The target is an Hpt domain-containing protein from Desulfovibrionaceae.

Target sequence: MIHEGKNLINLSRMLERFDHDRELVDEVVAVFVSETPERVRRLADAAKQGDMEQLVRLAHSLKGVCGTMHAEPLRELSYQVEMAARAGDAQVAGELIPQLLAMLGELSHYLETAAAGDLPSG

Starting antibody Fv, with each chain numbered sequentially: VH: EVQLVQSGAEVKKPGSSVKVSCKASGYTFNLYIISWVRQAPGQGLEWMGEIIPIADSTYYAQKFQGRVTITADESTSTAYMELSSLRSEDTAVYYCARSDIANPGALDYWGQGTLVTVSS VL: NFMLTQPHSVSESPGKTVTISCTRSSGNIGSNDVQWYQQRPGSAPTTVIYRNNKRPSGVPDRFSGSIDSSSNSASLTISGLKTEDEADYYCQSTDSSNSYRVFGGGTKLTVL

In silico complex, binder last:
């Protein structure tokens, strides 16, 4: 699981984006981790309810956050959910949601435990 | 293989509570909805409520709102249904059943059922 | 907030075809998927049809489901009836937001 989360984000590129300001990167990561439970809840409820408009909003927001963090696999999956929901394709959006939720949870867990000492020294 | 294994039969007095467990195996527990459905002797199926464990989101039939509490413990892959203020009409077999969040309308696997008898 | 109505019982001879109806009291039957469950005496229900007309793996193709918008109903059709098909059958659907589930009253199928 931790190894899977490590493959979900490019922390070196995130550091570059923030001008190697490790304190700022740590803060962005901490906010992402703290917000993840609510993102998971809202995504799961919207998917269960077939609420395509809410799925568009939630997927779009997550895509943006992941893009900022260089979490490319989750960004791409969020984009696919967003496009399916915009098209009104409830079946495709619904099929992608379990993958999105699993990946979101894996990334958040990795970042939470990596903040305990597994962040890249280079 | 997917399995839902429920706790054993219970005999309860009116006014008490019962808590039935449903232990899941063979799949990723927190990504599936767990529903509770009961069946009184000789009667049909009656939906009571459900939980999405990853979200800790619960949905209850209006008839049971205020008397039923559904919970899940991800660490043990176990869902629970607690029904309070029991009456003789609550005598039934209680089932747990799961559905995929991607296909939430379909209950694809069912537990073996738990008989709860309410008598004075 | 809606009901699903099924006949109390149906019977038919082995090798014949039976159809069990499931009529929705309010809202459009086609707007929310219909599932069908088989329950043999003393056993938990099992799914024979989901999403109106799809069979789970292992369910024989002699089981089929359909929707009829004009009568606001779903149907379970069992062809080539076998004595092992003798069971109770329940339809089930949800409200538009999948916030609650409704089961039909059940149909006892007797194979004579």
């Amino acid at each position: 699981m931790i190894h899977e989360g490590k493959n979900l984000i490019n922390l070196s590129r995130m550091l570059e984006r923030f001008d190697h300001d490790r304190e700022l990167v740590d803060e962005v990561v901490a906010v992402f981790v703290s917000e993840t439970p609510e993102r998971v809840r809202r995504l799961a409820d919207a998917a269960k309810q077939g609420d395509m408009e809410q799925l568009v909003r939630l997927a779009h927001s997550l895509k943006g956050v992941c893009g900022t963090m260089h979490a490319e696999p989750l960004r791409e999956l969020s984009y696919q959910v967003e496009m399916a929901a915009r098209a009104g394709d409830a079946q495709v959006a619904g099929e992608l949601i379990p993958q999105l939720l699993a990946m979101l949870g894996e990334l958040s867990h990795y970042l939470e435990t990596a903040a305990a000492g597994d962040l890249p020294s280079g | 293989e997917v399995q839902l294994v429920q706790s054993g039969a219970e005999v309860k007095k009116p006014g008490s509570s019962v808590k039935v467990s449903c232990k899941a195996s063979g799949y990723t527990f927190n990504l599936y909805i767990i529903s509770w459905v009961r069946q009184a002797p000789g009667q049909g199926l009656e939906w009571m409520g459900e939980i999405i464990p990853i979200a800790d989101s619960t949905y209850y039939a209006q008839k049971f709102q205020g008397r039923v509490t559904i919970t899940a413990d991800e660490s043990t892959s176990t869902a629970y249904m607690e029904l309070s203020s029991l009456r003789s009409e609550d005598t039934a077999v209680y089932y747990c059943a799961r559905s995929d969040i991607a296909n939430p309308g379909a209950l694809d696997y069912w537990g073996q059922g738990t008989l709860v008898t309410v008598s004075s | 907030n809606f009901m699903l109505t099924q006949p109390h019982s149906v019977s038919e001879s082995p090798g014949k075809t039976v159809t069990i109806s499931c009529t929705r009291s309010s809202g459009n039957i086609g707007s929310n998927d219909v599932q069908w469950y088989q329950q043999r005496p003393g056993s938990a229900p099992t799914t024979v049809i989901y999403r109106n007309n799809k069979r789970p793996s292992g369910v024989p193709d002699r089981f089929s489901g359909s929707i009829d918008s004009s009568s606001n109903s779903a149907s379970l059709t069992i062809s080539g009836l076998k004595t092992e098909d003798e069971a109770d059958y329940y339809c089930q659907s949800t409200d538009s937001s999948n916030s609650y589930r409704v089961f039909g009253g059940g149909t006892k199928l007797t194979v004579l």

All structures and binding effects described here were predicted by computation, not measured in a laboratory.

## Mutant 1: light-chain Arg51→Tyr

Light-chain Arg51, in CDR-L2, had no stable contact with the target. With tyrosine there, the mutant ranked lower than the start and was dropped. Tyrosine made no stable contact either, but heavy-chain Ile101 lost its packing against target Ala44 and Pro98, suggesting an indirect cost.

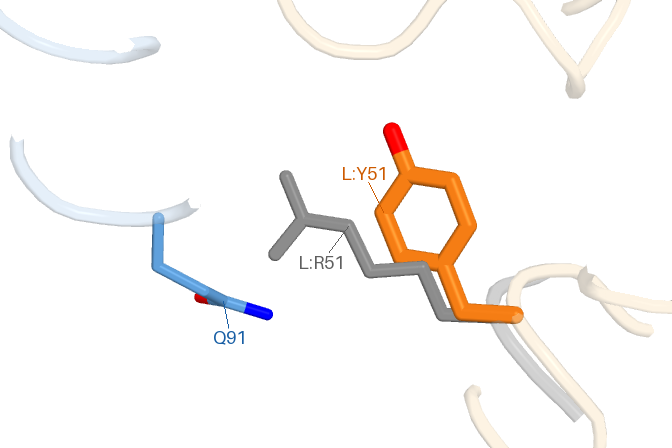
Light-chain Arg51→Tyr with target Gln91, showing the old side chain in gray, the new one in orange and the target in blue. Each close-up shows one of several predicted models, with close polar atoms joined by dashes; the text counts only contacts that most of the models share.

## Mutant 2: heavy-chain Ala55→Pro

Heavy-chain Ala55, in CDR-H2, rested against target Arg41. Proline made the antibody far less likely to bind, by the model, and alanine stayed. No reliable bound structure emerged. Proline restricts the backbone and may have distorted the loop.

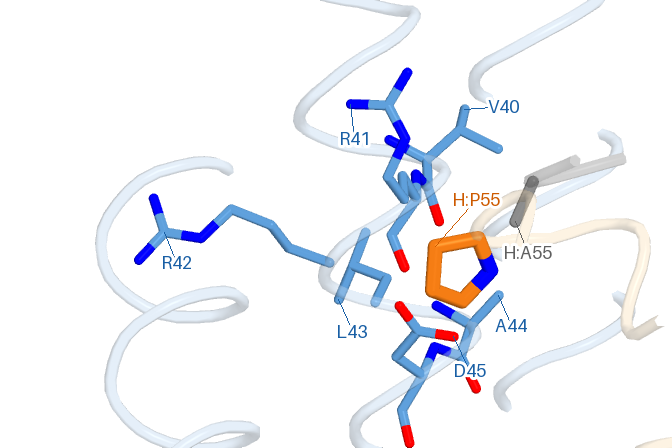
Heavy-chain Ala55→Pro, overlaid on the earlier pose, with target Val40 through Asp45.

## Mutant 3: heavy-chain Tyr59→Arg

Heavy-chain Tyr59, in CDR-H2, hydrogen-bonded to target Asp45 and packed against target Lys48. Computed binding fell sharply with arginine, so tyrosine was retained. The mutant could not be placed with confidence. Arginine probably both removed an aromatic packing surface and brought positive charge near the lysine.

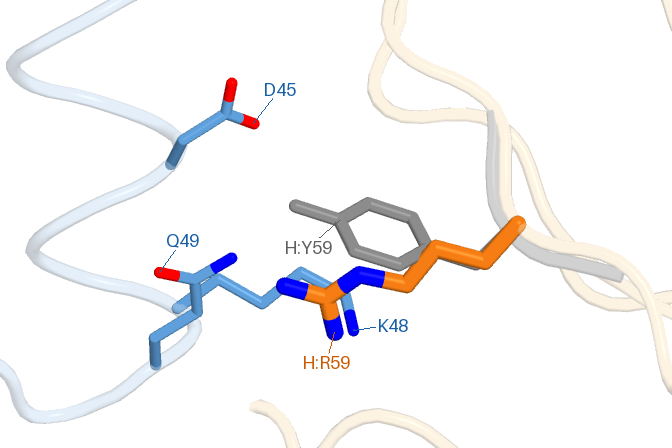
Heavy-chain Tyr59→Arg, overlaid on the earlier pose, with target Asp45, Lys48 and Gln49.

## Mutant 4: light-chain Ser99→Thr

Light-chain Ser99, in CDR-L3, only grazed target Lys48. Threonine was predicted to strengthen binding, and this became the best design so far. Its backbone hydrogen-bonded to target Lys48 and its side chain to target Gln49. Neighboring light-chain Asn98 shifted a hydrogen bond from the backbone of target Lys48 to that of Gln49, and packed there too. The branched threonine may have steadied the loop.

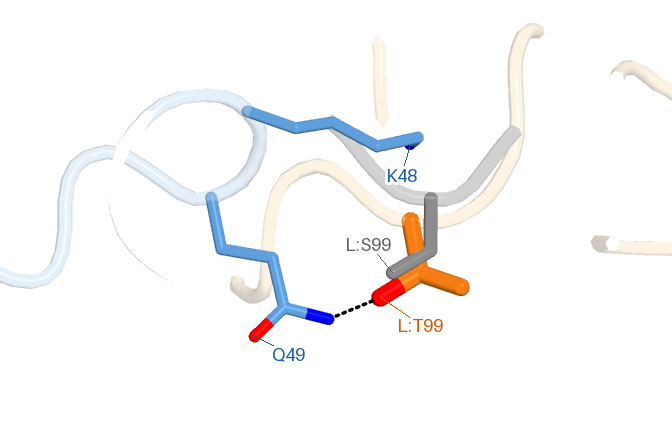
Light-chain Ser99→Thr with target Lys48 and Gln49.

## Mutant 5: heavy-chain Asp100→Gln

Heavy-chain Asp100, in CDR-H3, made marginal contact with target Pro98. The glutamine mutant ranked higher and became the best design so far. Glutamine had no stable target contact, while heavy-chain Ala102 moved from target Pro98 to Gly94 and heavy-chain Ile101 also left Pro98. Removing a negative charge may have helped, but the contacts did not explain the gain.

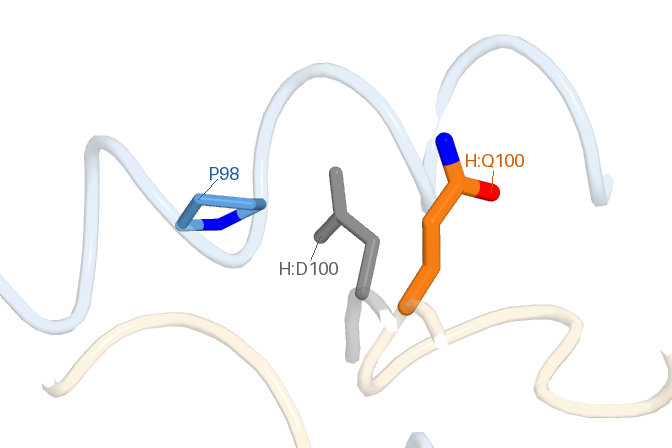
Heavy-chain Asp100→Gln with target Pro98.

## Mutant 6: light-chain Ser97→Asp

Light-chain Ser97, in CDR-L3, lightly touched target Gln49. Aspartate left computed binding about the same and was not kept. It only brushed target Lys48 and Gln49, forming no salt bridge that could have rewarded its charge.

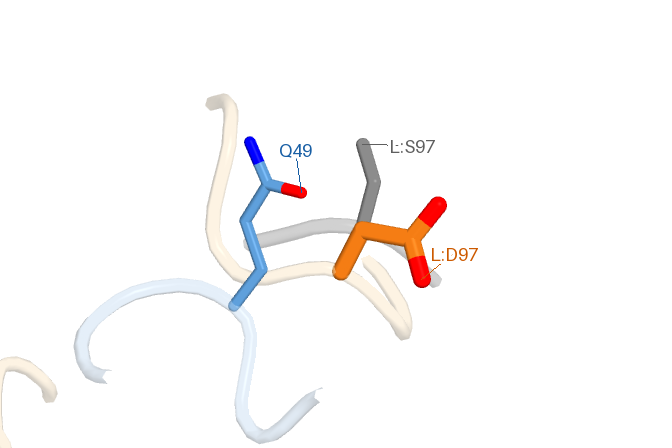
Light-chain Ser97→Asp with target Gln49.

## Mutant 7: heavy-chain Leu31→Tyr

Heavy-chain Leu31, in CDR-H1, packed against target Ala102. The tyrosine mutant ranked far lower than the best design so far and was discarded. The ring reached both target Leu101 and Ala102, so lost contacts did not account for the result. Its bulk or hydroxyl may have fitted poorly.

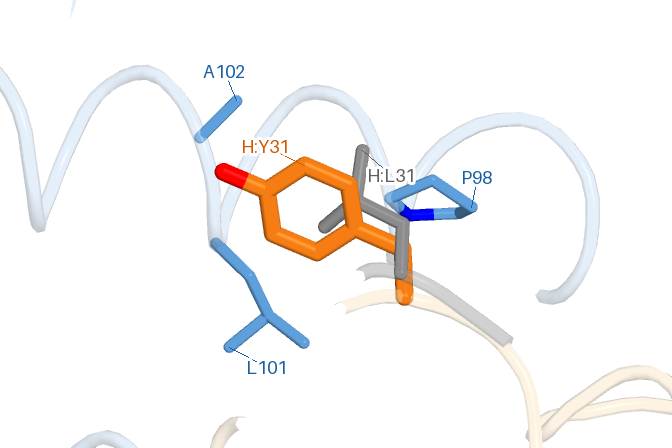
Heavy-chain Leu31→Tyr with target Pro98, Leu101 and Ala102.

## Mutant 8: light-chain Thr99→Gln

In the model of the best design so far, light-chain Thr99 now only skimmed target Lys48. Glutamine ranked about the same, and threonine stayed. The longer side chain made only glancing contact with target Lys48 and Gln49, apparently trading one loose polar contact for another.

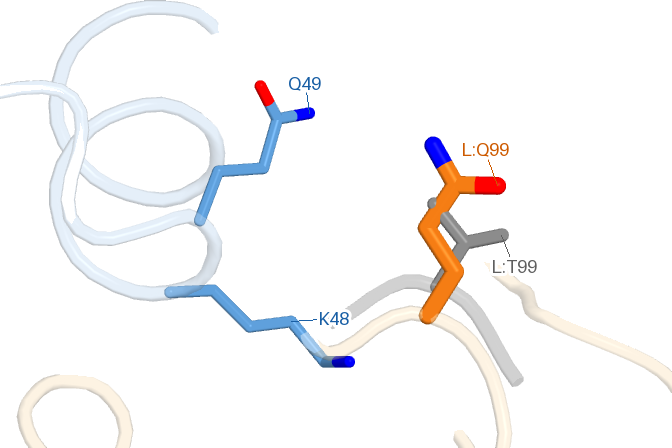
Light-chain Thr99→Gln with target Lys48 and Gln49.

## Mutant 9: heavy-chain Glu50→Val

Heavy-chain Glu50, in CDR-H2, lay against target Lys48 and formed a salt bridge with it. Valine was predicted to weaken binding greatly and was rejected. The model found no dependable pose, probably because a short, nonpolar side chain could not balance the lysine's charge.

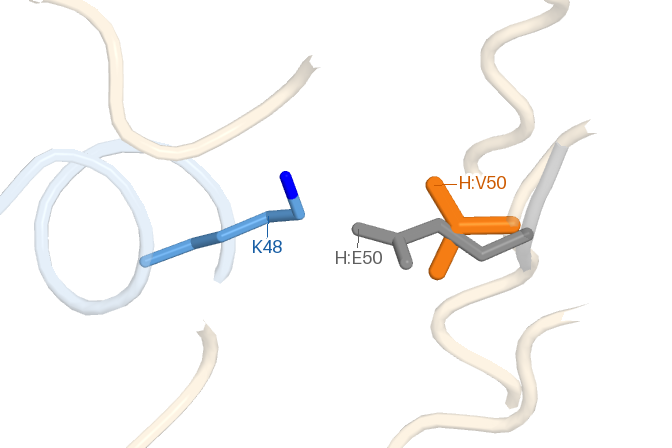
Heavy-chain Glu50→Val, overlaid on the earlier pose, with target Lys48.

## Mutant 10: light-chain Asn98→Ser

Light-chain Asn98, in CDR-L3, hydrogen-bonded through its backbone to target Lys48, and through its side chain to that lysine's backbone. With serine, the antibody was about as likely to bind, by the model, and asparagine remained. Serine reproduced these bonds, suggesting that a smaller polar residue could do the same job.

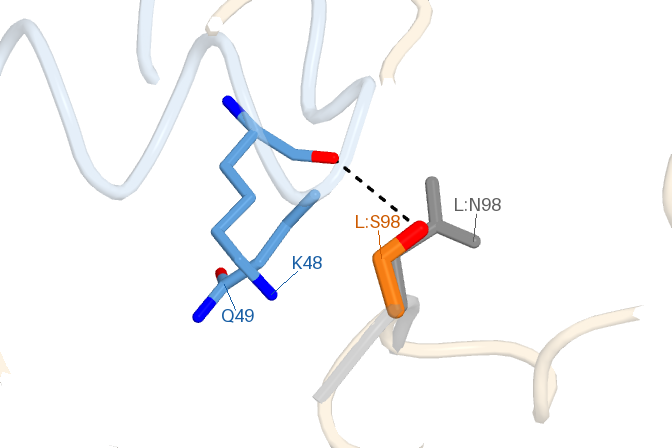
Light-chain Asn98→Ser with target Lys48 and Gln49.

## Mutant 11: heavy-chain Ile54→Asn

Heavy-chain Ile54, in CDR-H2, sat against target Val40 and Leu101. Computed binding dropped steeply with asparagine, so isoleucine was kept. The mutant's placement was uncertain. An amide would give up hydrogen bonds to water on entering this hydrophobic patch, likely with little in return.

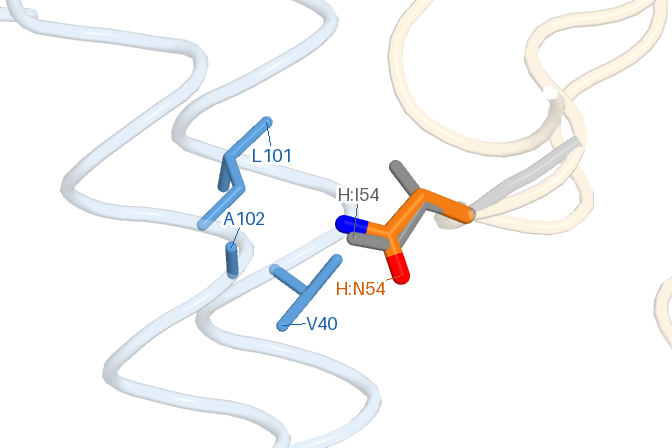
Heavy-chain Ile54→Asn with target Val40, Leu101 and Ala102.

## Mutant 12: heavy-chain Ile101→Phe

Heavy-chain Ile101, in CDR-H3, packed only against target Ala44 at this stage. Phenylalanine made the antibody more likely to bind, by the model, giving a new best design so far. The ring contacted target Ala44, Ala47, Lys48, Gly94, Ile97, Pro98 and Leu101, apparently filling a largely nonpolar groove between helices. Heavy-chain Ala102 also moved from target Gly94 to Glu95, and light-chain Arg51 gained a hydrogen bond to target Gln91.

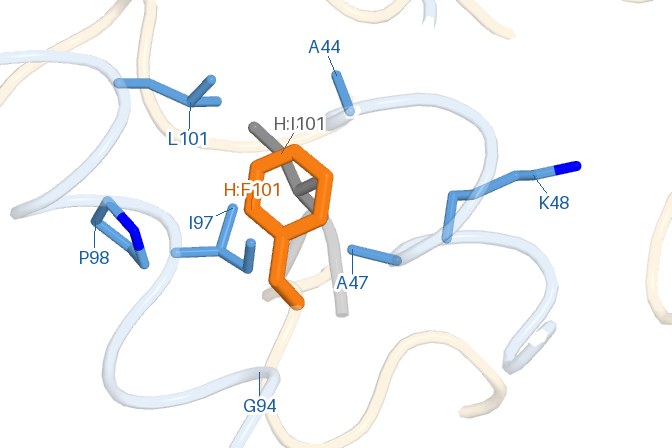
Heavy-chain Ile101→Phe with target Ala44, Ala47, Lys48, Gly94, Ile97, Pro98 and Leu101.

## Mutant 13: light-chain Arg51→Asn

Light-chain Arg51 now hydrogen-bonded to target Gln91. Asparagine left computed binding essentially unchanged and was not adopted. That bond disappeared, as did the bonds that light-chain Thr99 had regained with target Lys48 and Gln49. These polar contacts therefore seemed to contribute little in this design.

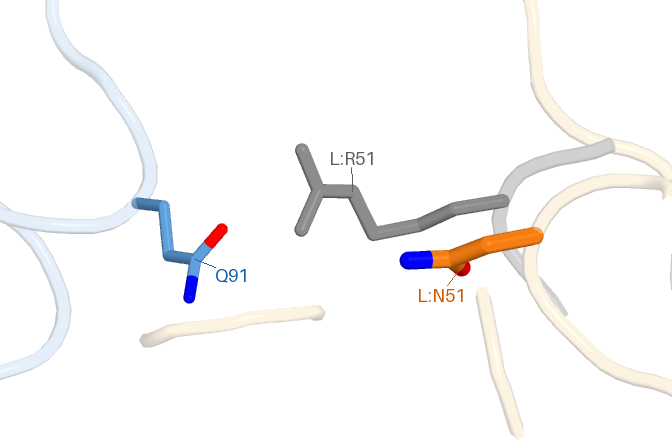
Light-chain Arg51→Asn with target Gln91.

## Mutant 14: heavy-chain Ser57→Glu

Heavy-chain Ser57, in CDR-H2, hydrogen-bonded to target Asp45. The glutamate mutant ranked far lower and was set aside. Glutamate formed a salt bridge with target Arg41 but came close to the negative Asp45, and heavy-chain Ile54 and Ala55 lost contact with target Val40. Repulsion and lost packing probably outweighed the new bridge.

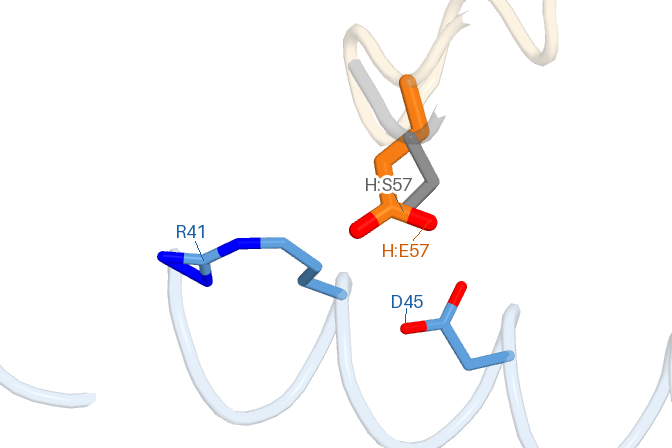
Heavy-chain Ser57→Glu with target Arg41 and Asp45.

## Mutant 15: heavy-chain Phe101→Glu

Heavy-chain Phe101 occupied the groove around target Ala44 and Ile97. Glutamate was predicted to weaken binding severely, and phenylalanine stayed. The new side chain made no lasting target contact, presumably because burying a charge among nonpolar residues was too costly.

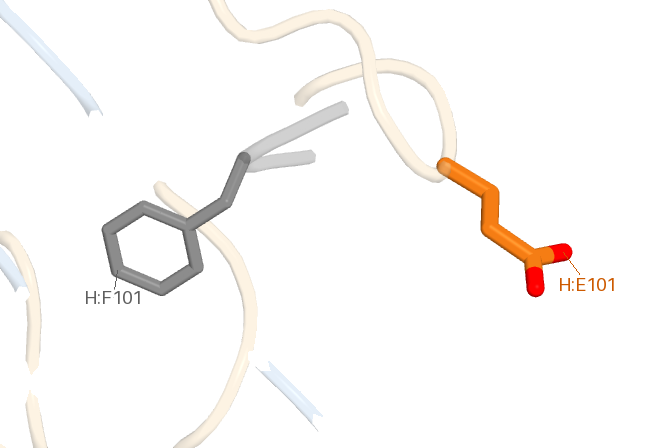
Heavy-chain Phe101→Glu, with the old binder overlaid on the new pose and no target residue near enough to draw.

## Mutant 16: heavy-chain Phe101→Tyr

This mutation added a hydroxyl to the ring of heavy-chain Phe101 in the same groove. Computed binding went down, though less than with glutamate, and the mutation was dropped. Tyrosine kept the ring's contacts except target Leu101, while heavy-chain Pro104 lost its packing against target Lys48. Despite new contacts from CDR-H1, the hydroxyl probably compromised the fit.

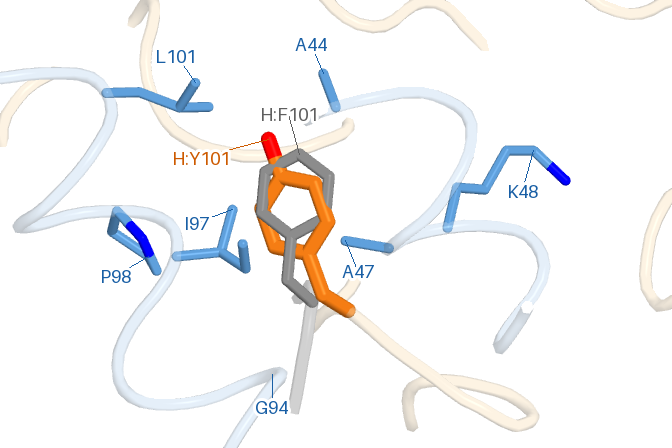
Heavy-chain Phe101→Tyr with target Ala44, Ala47, Lys48, Gly94, Ile97, Pro98 and Leu101.

## Mutant 17: heavy-chain Ile52→Leu

Heavy-chain Ile52, in CDR-H2, packed against target Ala44 and Lys48. The leucine mutant ranked lower and was not kept. Leucine touched the same residues, but heavy-chain Phe101 lost target Lys48 and heavy-chain Ala55 lost target Val40, while CDR-H3 gained other contacts. The different branching may have displaced its neighbors.

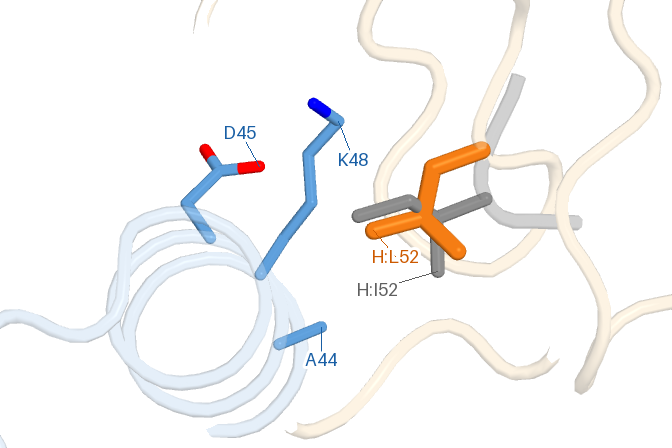
Heavy-chain Ile52→Leu with target Ala44, Asp45 and Lys48.

## The best design and what the target favors

The best design overall was mutant 12, carrying light-chain Ser99→Thr, heavy-chain Asp100→Gln and heavy-chain Ile101→Phe. It ranked far higher than the start, with a confidently predicted interface.

Final sequence: VH: EVQLVQSGAEVKKPGSSVKVSCKASGYTFNLYIISWVRQAPGQGLEWMGEIIPIADSTYYAQKFQGRVTITADESTSTAYMELSSLRSEDTAVYYCARSQFANPGALDYWGQGTLVTVSS VL: NFMLTQPHSVSESPGKTVTISCTRSSGNIGSNDVQWYQQRPGSAPTTVIYRNNKRPSGVPDRFSGSIDSSSNSASLTISGLKTEDEADYYCQSTDSSNTYRVFGGGTKLTVL

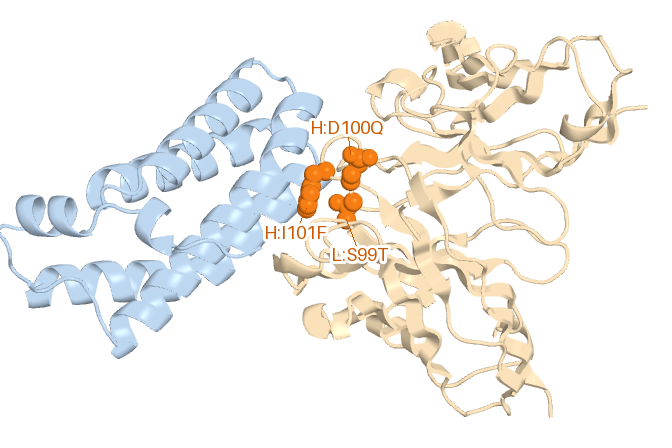
The whole final complex, with the target in pale blue, the antibody in pale orange and the side chains that differ from the start as orange spheres.

The predictions favored hydrophobic side chains of the right shape against the target's helices. Heavy-chain position 101 preferred phenylalanine to isoleucine, tyrosine and especially glutamate. Isoleucine suited heavy-chain positions 52 and 54, and leucine was much preferred to tyrosine at heavy-chain position 31.

They also favored surrounding target Lys48, with heavy-chain Glu50 balancing its charge and heavy-chain Ile33, Ile52, Tyr59, Phe101 and Pro104 packing around it. Target Asp45 was best served by neutral hydrogen-bond donors, heavy-chain Ser57 and Tyr59. Near this part of the interface, the model disfavored new charges at those two positions, valine at heavy-chain position 50 and proline at heavy-chain position 55.

At the edges, the predictions preferred glutamine to aspartate at heavy-chain position 100, and threonine or glutamine at light-chain position 99. The light chain tolerated several polar swaps, though not tyrosine at position 51, while the heavy chain carried most of the predicted interface and allowed much less freedom.